# A minibinder for a Hymenobacter lipocalin-like protein, swap by swap

Target, a lipocalin-like domain-containing protein from Hymenobacter: MKKMPLFLGVALAALTLASCEKELEQVHGSPKSSAAAAVLARPDLLTTGAWHQTGLTISAANEASKQVMTSDLFPHTKLSLLVTSATYKADGTYSLLRGVHSNGQASEPIDGTWRLNAGADSLIETHADNTRRLAVAELTDKAMRLTYTEPSADGKGATSTYIFSH

Starting binder, 68 residues forming two helices: GIEAEMHRNIVRSLEKTVSQILVDPVKELGEASDADKAAIRAKYQAKIDEAIEDHEEGYDAIEELADQ

This is the structural model for those sequences.
């Protein structure tokens, strides 16, 4: 009796060649390339080590009135409720650590996978089949700010900012 | 695991609740006199403080069960 290998699949790539339009439009002088080039260094910054959370703010704004309401949830520091550090690995996995339990025991981490979008201005995190897209508002060798805006029917959802440092 | 999912759900619930509370007053503030704005901000801050306390109590209950 012969055993047949089961792994005969080959990945197929669908080709849609629209990537060169930017160069053909140089006559009009409106390229969109500069922000994408600067962001390519961000995977190297994101994966350099554990990011320690220092803040969590939620803000709502009214464009017409210019009024803003902000709450900083981080001073409400039951550490077991908060993410205390985030680690992103080059293999596309991430782990969020939480504060310790009141008895000193480590909390179970939140693990999942991550990627950047094509423009590298958003971090896409997946945990337990739930995917969340976080805008990268700041990423340097010392600081990271990620934002998430609550969906709403009128487009006026509040925005959470997750603030980290090295 | 179950603890991590319950924690994640409570934190998301808190974020959503605070977000909903914060959206209401920004319109109210835009229509209020300057003299009234401080009272409006204090009213909604009290609602936020209550939401935080409620979610921390719920999380304490989960943490206690996980520690058994």
């Amino acid at each position: 009796m012969k055993k047949m290998p089961l792994f005969l699949g080959v990945a197929l790539a669908a080709l849609t060649l629209a990537s060169c339009e930017k160069e053909l439009e140089q006559v009009h002088g409106s390229p969109k390339s500069s922000a994408a080039a600067a962001v390519l260094a961000r995977p190297d910054l994101l994966t350099t080590g554990a990011w320690h959370q220092t803040g969590l703010t939620i803000s709502a704004a009214n464009e017409a009135s210019k009024q803003v309401m902000t709450s900083d949830l981080f001073p409400h520091t039951k550490l077991s409720l908060l993410v205390t550090s985030a680690t992103y690995k080059a293999d596309g996995t991430y782990s969020l650590l939480r504060g310790v339990h009141s008895n000193g025991q480590a909390s179970e981490p939140i693990d999942g996978t991550w990627r950047l979008n094509a423009g590298a201005d958003s971090l896409i995190e997946t945990h337990a089949d739930n995917t969340r897209r976080l805008a990268v508002a700041e990423l340097t060798d010392k600081a990271m700010r990620l934002t998430y805006t609550e969906p709403s029917a009128d487009g006026k959802g509040a925005t959470s900012t997750y603030i980290f440092s090295h | 695991g179950i603890e991590a999912e319950m924690h994640r759900n409570i934190v998301r619930s808190l974020e959503k609740t605070v977000s909903q509370i914060l959206v209401d007053p920004v319109k109210e503030l835009g229509e209020a006199s300057d003299a009234d704005k401080a009272a409006i901000r204090a009213k909604y801050q009290a609602k936020i403080d209550e939401a935080i306390e409620d979610h921390e109590e719920g999380y304490d209950a989960i943490e206690e069960l996980a520690d058994q």

The target site combines nonpolar side chains (I58, M69, L73, L81) with polar and charged ones (Q67, K78, R98, H101, E108, E150). Binder helix 1 runs from target E108 past I58 to M69, and helix 2 returns past K78 to H101.

Every structure and binding outcome here comes from computation rather than experiment. Each mutant is built on and compared with the template, meaning the best design so far.

## L14F

Q: How does phenylalanine fare in place of binder L14, midway along helix 1?

A: The mutant scores above the start and becomes the template. Both residues rest against target L73, and the broader ring may cover that nonpolar patch better. The binder also shifts, with its E3 leaving a salt bridge to target R98 and hydrogen-bonding to the E108 backbone.

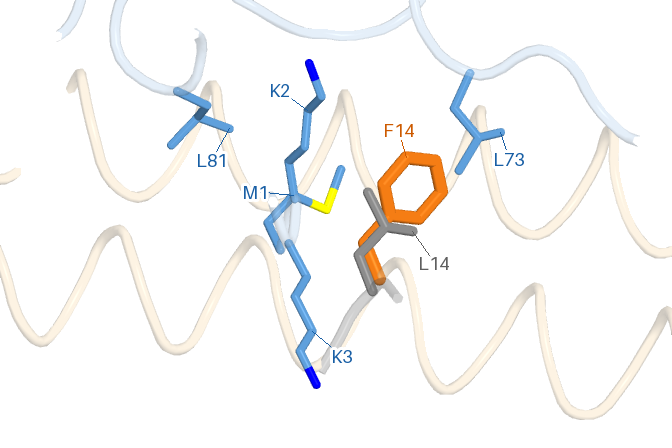
L14F near target L73 and L81, with the old side chain gray, the new one orange and target residues blue. The close-ups each come from a single predicted structure, whose polar contacts are dashed; the discussion ignores those that don't recur across predictions.

## H7Q

Q: What follows when H7, early in binder helix 1, becomes glutamine?

A: H7Q outperforms the template in silico and is carried forward. Histidine touches target L81. Glutamine keeps that contact, reaches R98, and hydrogen-bonds to S107 and the S80 backbone. Its flexible amide, both donor and acceptor, probably suits these polar neighbours better.

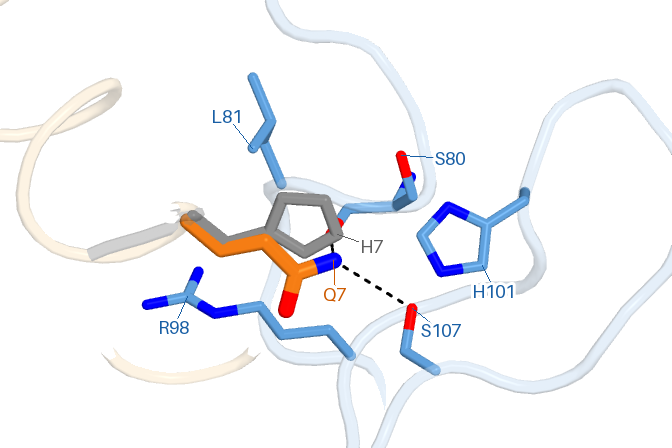
H7Q among target S80, L81, R98 and S107.

## K37R

Q: How does arginine compare with lysine at binder position 37, in helix 2?

A: They score about level, so K37 stays. Either long, positive side chain lies against target Q67, which suggests they do the same job.

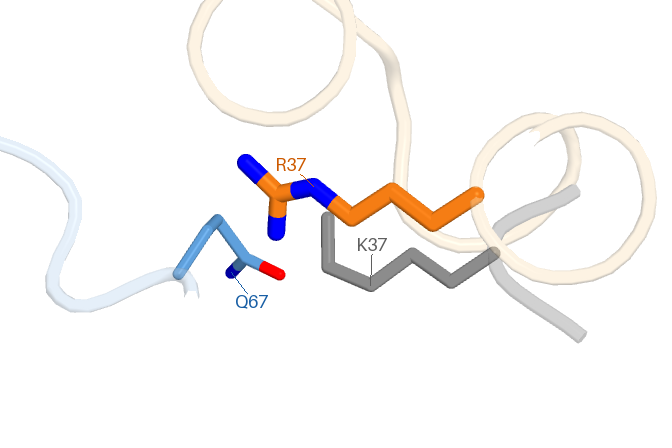
K37R beside target Q67.

## E3I

Q: What does isoleucine do in place of E3, at the start of binder helix 1?

A: It scores below the template and is set aside. Glutamate hydrogen-bonds to target H101 and the E108 backbone, despite sitting near E108's negative charge. Isoleucine makes no lasting contact, and binder Q7 loses its bond to the target S80 backbone. These polar losses may explain the drop in this template.

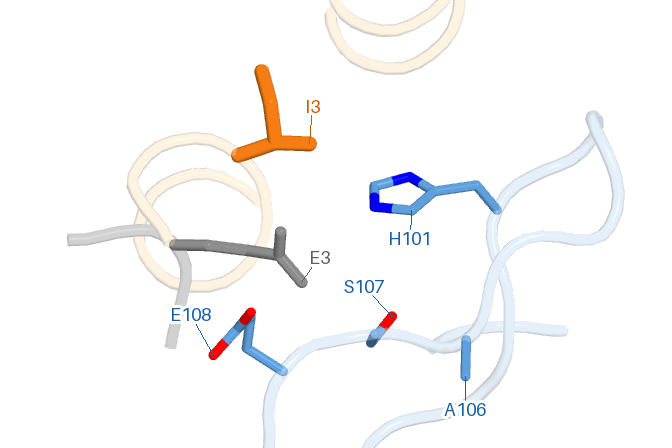
E3I near target H101, S107 and E108.

## A61K

Q: What comes of changing the binder's A61, in helix 2, to lysine?

A: The score hardly moves, and alanine remains. Neither residue steadily engages the target. Binder E56 gains a hydrogen bond to target H76, without evident benefit.

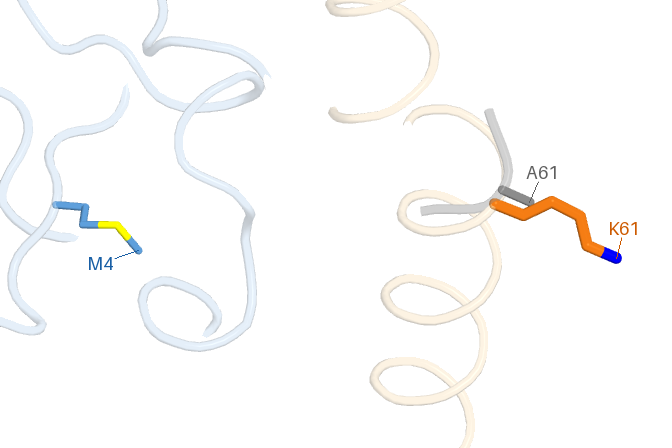
Binder A61K with target M4.

## I10L

Q: How does leucine fare in place of its isomer, I10, in binder helix 1?

A: This mutant underperforms in silico and is dropped. Isoleucine sits against target L81, whereas leucine finds no regular partner. The binder shifts, and its Q7 loses contacts with target S80, L81 and R98. Side-chain branching may therefore affect how this template seats.

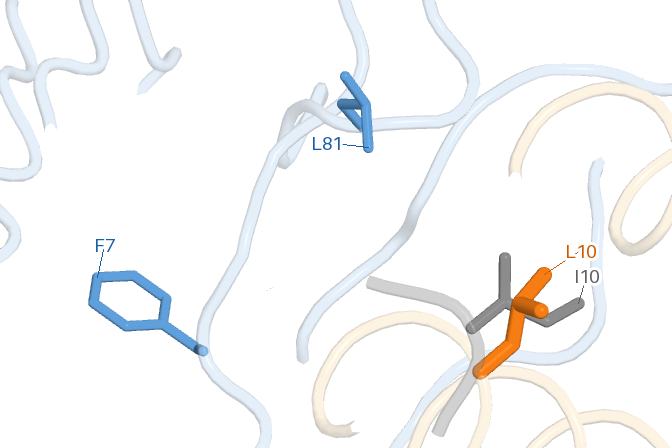
I10L with target F7 and L81.

## F14L

Q: What happens when binder F14 returns to leucine, now with Q7 present?

A: The mutant scores far below the template, so F14 stays. Leucine fails to hold the ring's contact with target L73, the binder moves, and its E3 loses hydrogen bonds to target E108. Leucine does reach L73 in the starting design, so its fit seems to depend on the surrounding sequence.

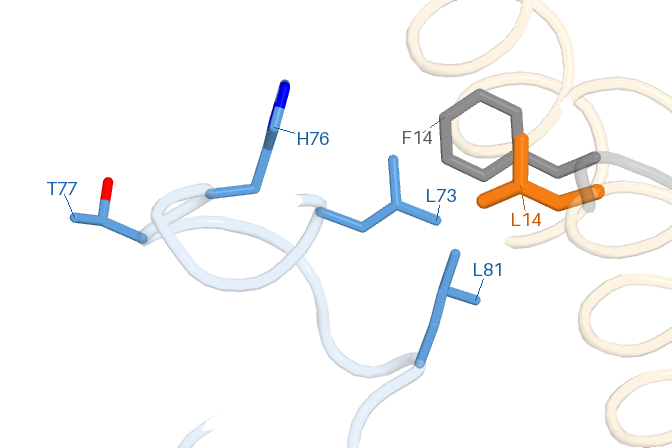
F14L near target L73, H76 and L81.

## E3I, R8L and H55E

Q: How does the binder fare with E3I and R8L in helix 1 plus H55E in helix 2?

A: It underperforms in silico by a wide margin, and the template stands. Binder I3 gives up target H101 and E108, position 8 moves from target N130 to I110, and E55 presses on target L81, which histidine only grazes. A carboxylate against leucine may be costly, but the whole binder shifts and no single swap can be blamed.

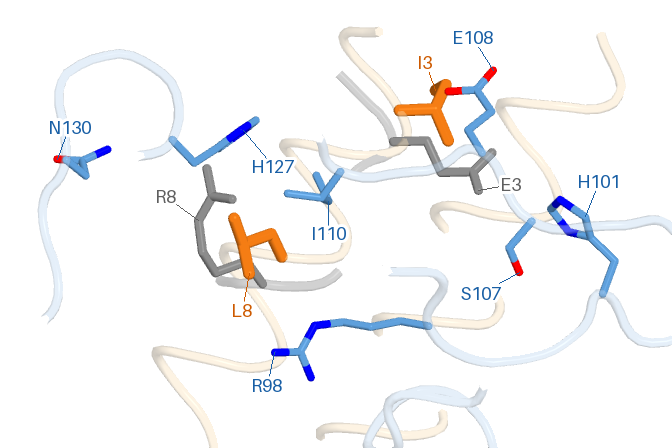
E3I and R8L with target H101, E108, I110 and N130.

## E3D, F14S and K37E

Q: What results from combining E3D and F14S in binder helix 1 with K37E in helix 2?

A: The combination scores below the template and is not kept. The shorter D3 and S14 only brush target E108 and L73, respectively, while E37 gains a hydrogen bond to target Q67. Lost reach is a plausible cause, though the swaps' effects cannot be separated.

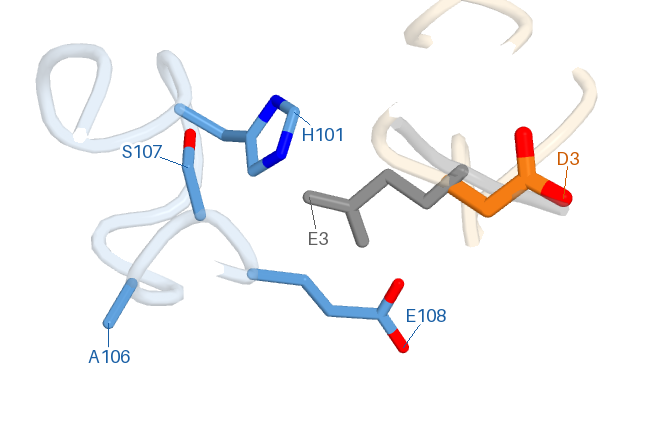
E3D near target H101, S107 and E108.

## E3I, I10L and P25A

Q: How do E3I, I10L and P25A, all in binder helix 1, perform together?

A: They outperform the template in silico, and all are carried forward. Their own contacts do not explain it, since I3, L10 and A25 only skim target H101, L81 and M69, which their predecessors meet more fully. Elsewhere, binder Q7 gains a hydrogen bond to target S80, and the binder V26 backbone gains one to target N62.

E3I and I10L each score below the same template alone. Replacing proline, which lacks a backbone NH, may relax the helix, but P25A is never tested separately, so the credit belongs to the combination.

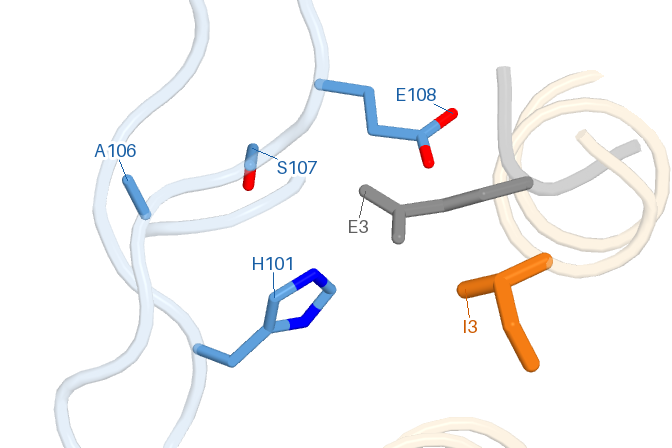
E3I alongside target H101, S107 and E108.

## L22N

Q: What is the effect of polar asparagine replacing L22 in binder helix 1?

A: The result is roughly a tie, and L22 stays. Leucine lies against target I58 and M69. Asparagine keeps M69 and hydrogen-bonds to S71 and the I58 backbone, perhaps offsetting the lost nonpolar contact.

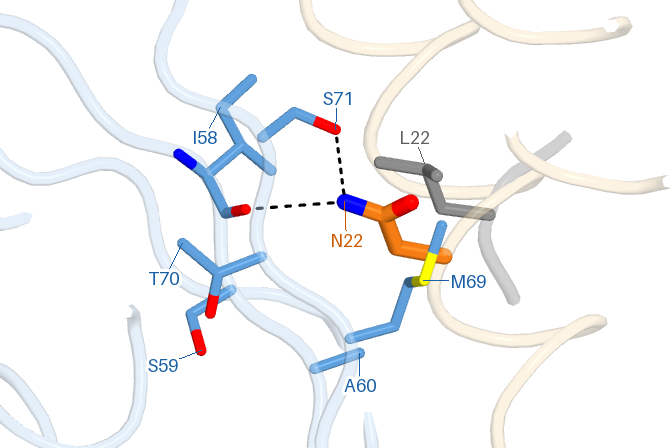
L22N among target I58, M69 and S71.

## A4S

Q: How does serine compare with A4, near the start of binder helix 1?

A: It scores on a par with the template, which keeps alanine. Both only graze target R98, and the added hydroxyl gains no bond to the target.

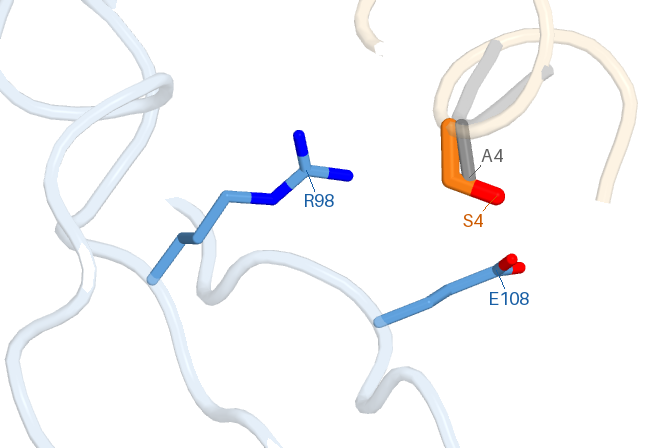
A4S near target R98 and E108.

## E15F, R41W and I48M

Q: What happens with E15F in binder helix 1 plus R41W and I48M in helix 2?

A: The mutant scores below the template and is discarded. F15 reaches target L56, L73 and S160 but forfeits glutamate's hydrogen bond to Y162. W41 loses arginine's bonds to target Q67 and the V68 backbone, while position 48 stays marginal. The binder shifts, breaking its R12 salt bridge to target E150. Added nonpolar bulk apparently fails to replace these polar links.

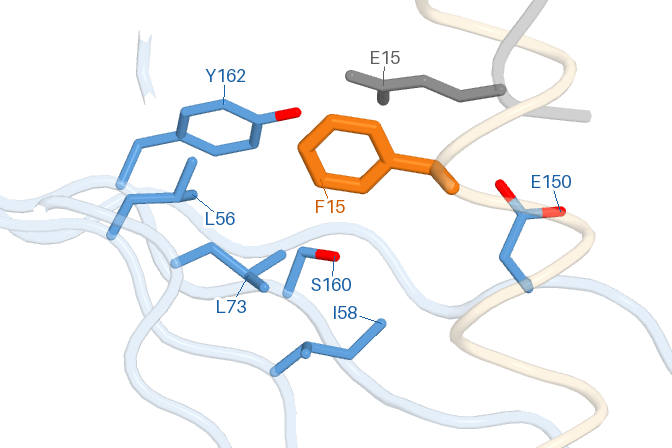
E15F among target L56, L73, S160 and Y162.

## E15D

Q: How does aspartate fare at binder position 15, with nothing else changed?

A: It underperforms in silico, so E15 remains. Glutamate lies along target I58 and hydrogen-bonds to Y162. Aspartate, one carbon shorter, scarcely reaches I58 and loses the bond. Again the binder shifts and its R12 loses the bridge to target E150. With charge unchanged, length is the likely issue.

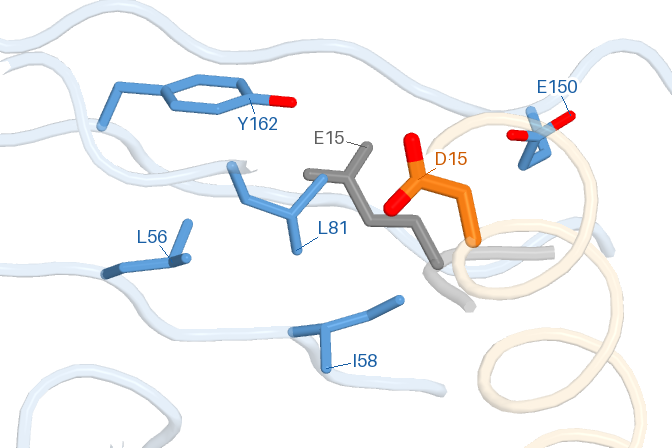
E15D near target I58, E150 and Y162.

## S19A

Q: What follows when S19 in binder helix 1 becomes alanine?

A: The score is essentially unchanged, and serine stays. Both residues sit against target E150, so the hydroxyl appears dispensable.

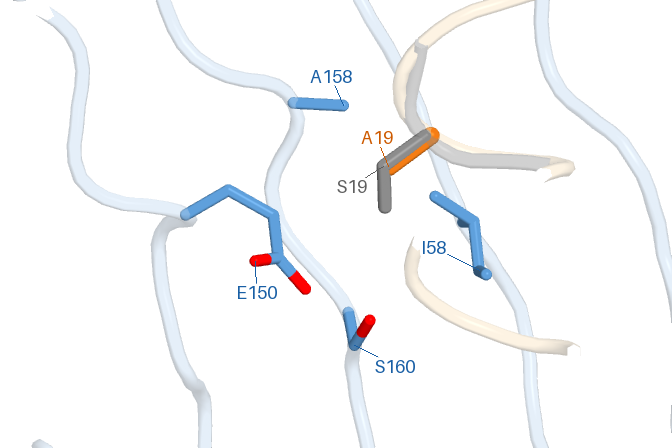
S19A with target E150, A158 and S160.

## I48V

Q: How does valine compare with I48 in binder helix 2?

A: The two score about alike, leaving the template as it is. Isoleucine lightly touches target M69 and S71, and valine only S71, so there is probably little to lose.

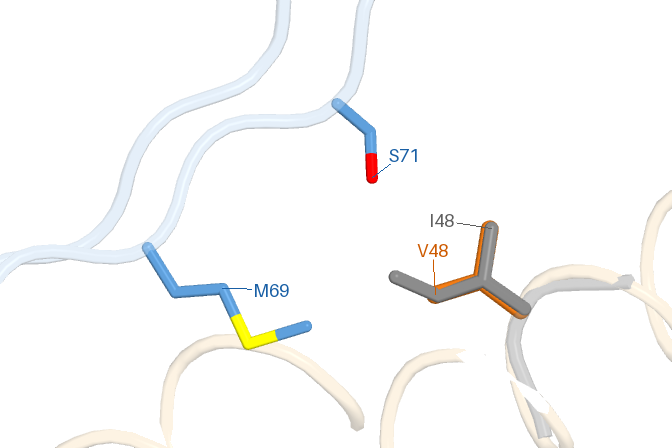
I48V beside target M69 and S71.

## E3I, H7Q, I10L, L14F and P25A together

The best design carries these five swaps and scores far above the start, with a confidently predicted interface.

Its sequence: GIIAEMQRNLVRSFEKTVSQILVDAVKELGEASDADKAAIRAKYQAKIDEAIEDHEEGYDAIEELADQ

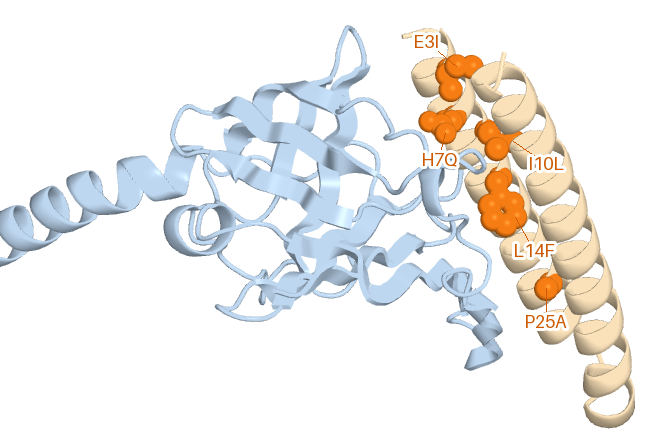
The final complex, with the target pale blue, the binder pale orange and side chains that differ from the start as orange spheres.

## What this target wants

The predictions favor an aromatic ring at binder position 14 against target L73, a glutamine at 7 bonding near target S80 and R98, and a glutamate at 15, long enough to reach target Y162. They favor binder I3, L10 and A25 as a set.

The modelled interface also rests on nonpolar binder V18 and V26 along the target's strands, salt bridges from binder R12 and E56 to target E150 and K78, and hydrogen bonds from binder R41 and E63 around target Q67 and H101. None of these is tested alone. The swaps A4S, S19A, L22N, K37R, I48V and A61K make little predicted difference.

For predicted binding, avoid shrinking binder F14 or E15, introducing E3I or I10L alone, and trading the polar links of E15 and R41 together for aromatic bulk.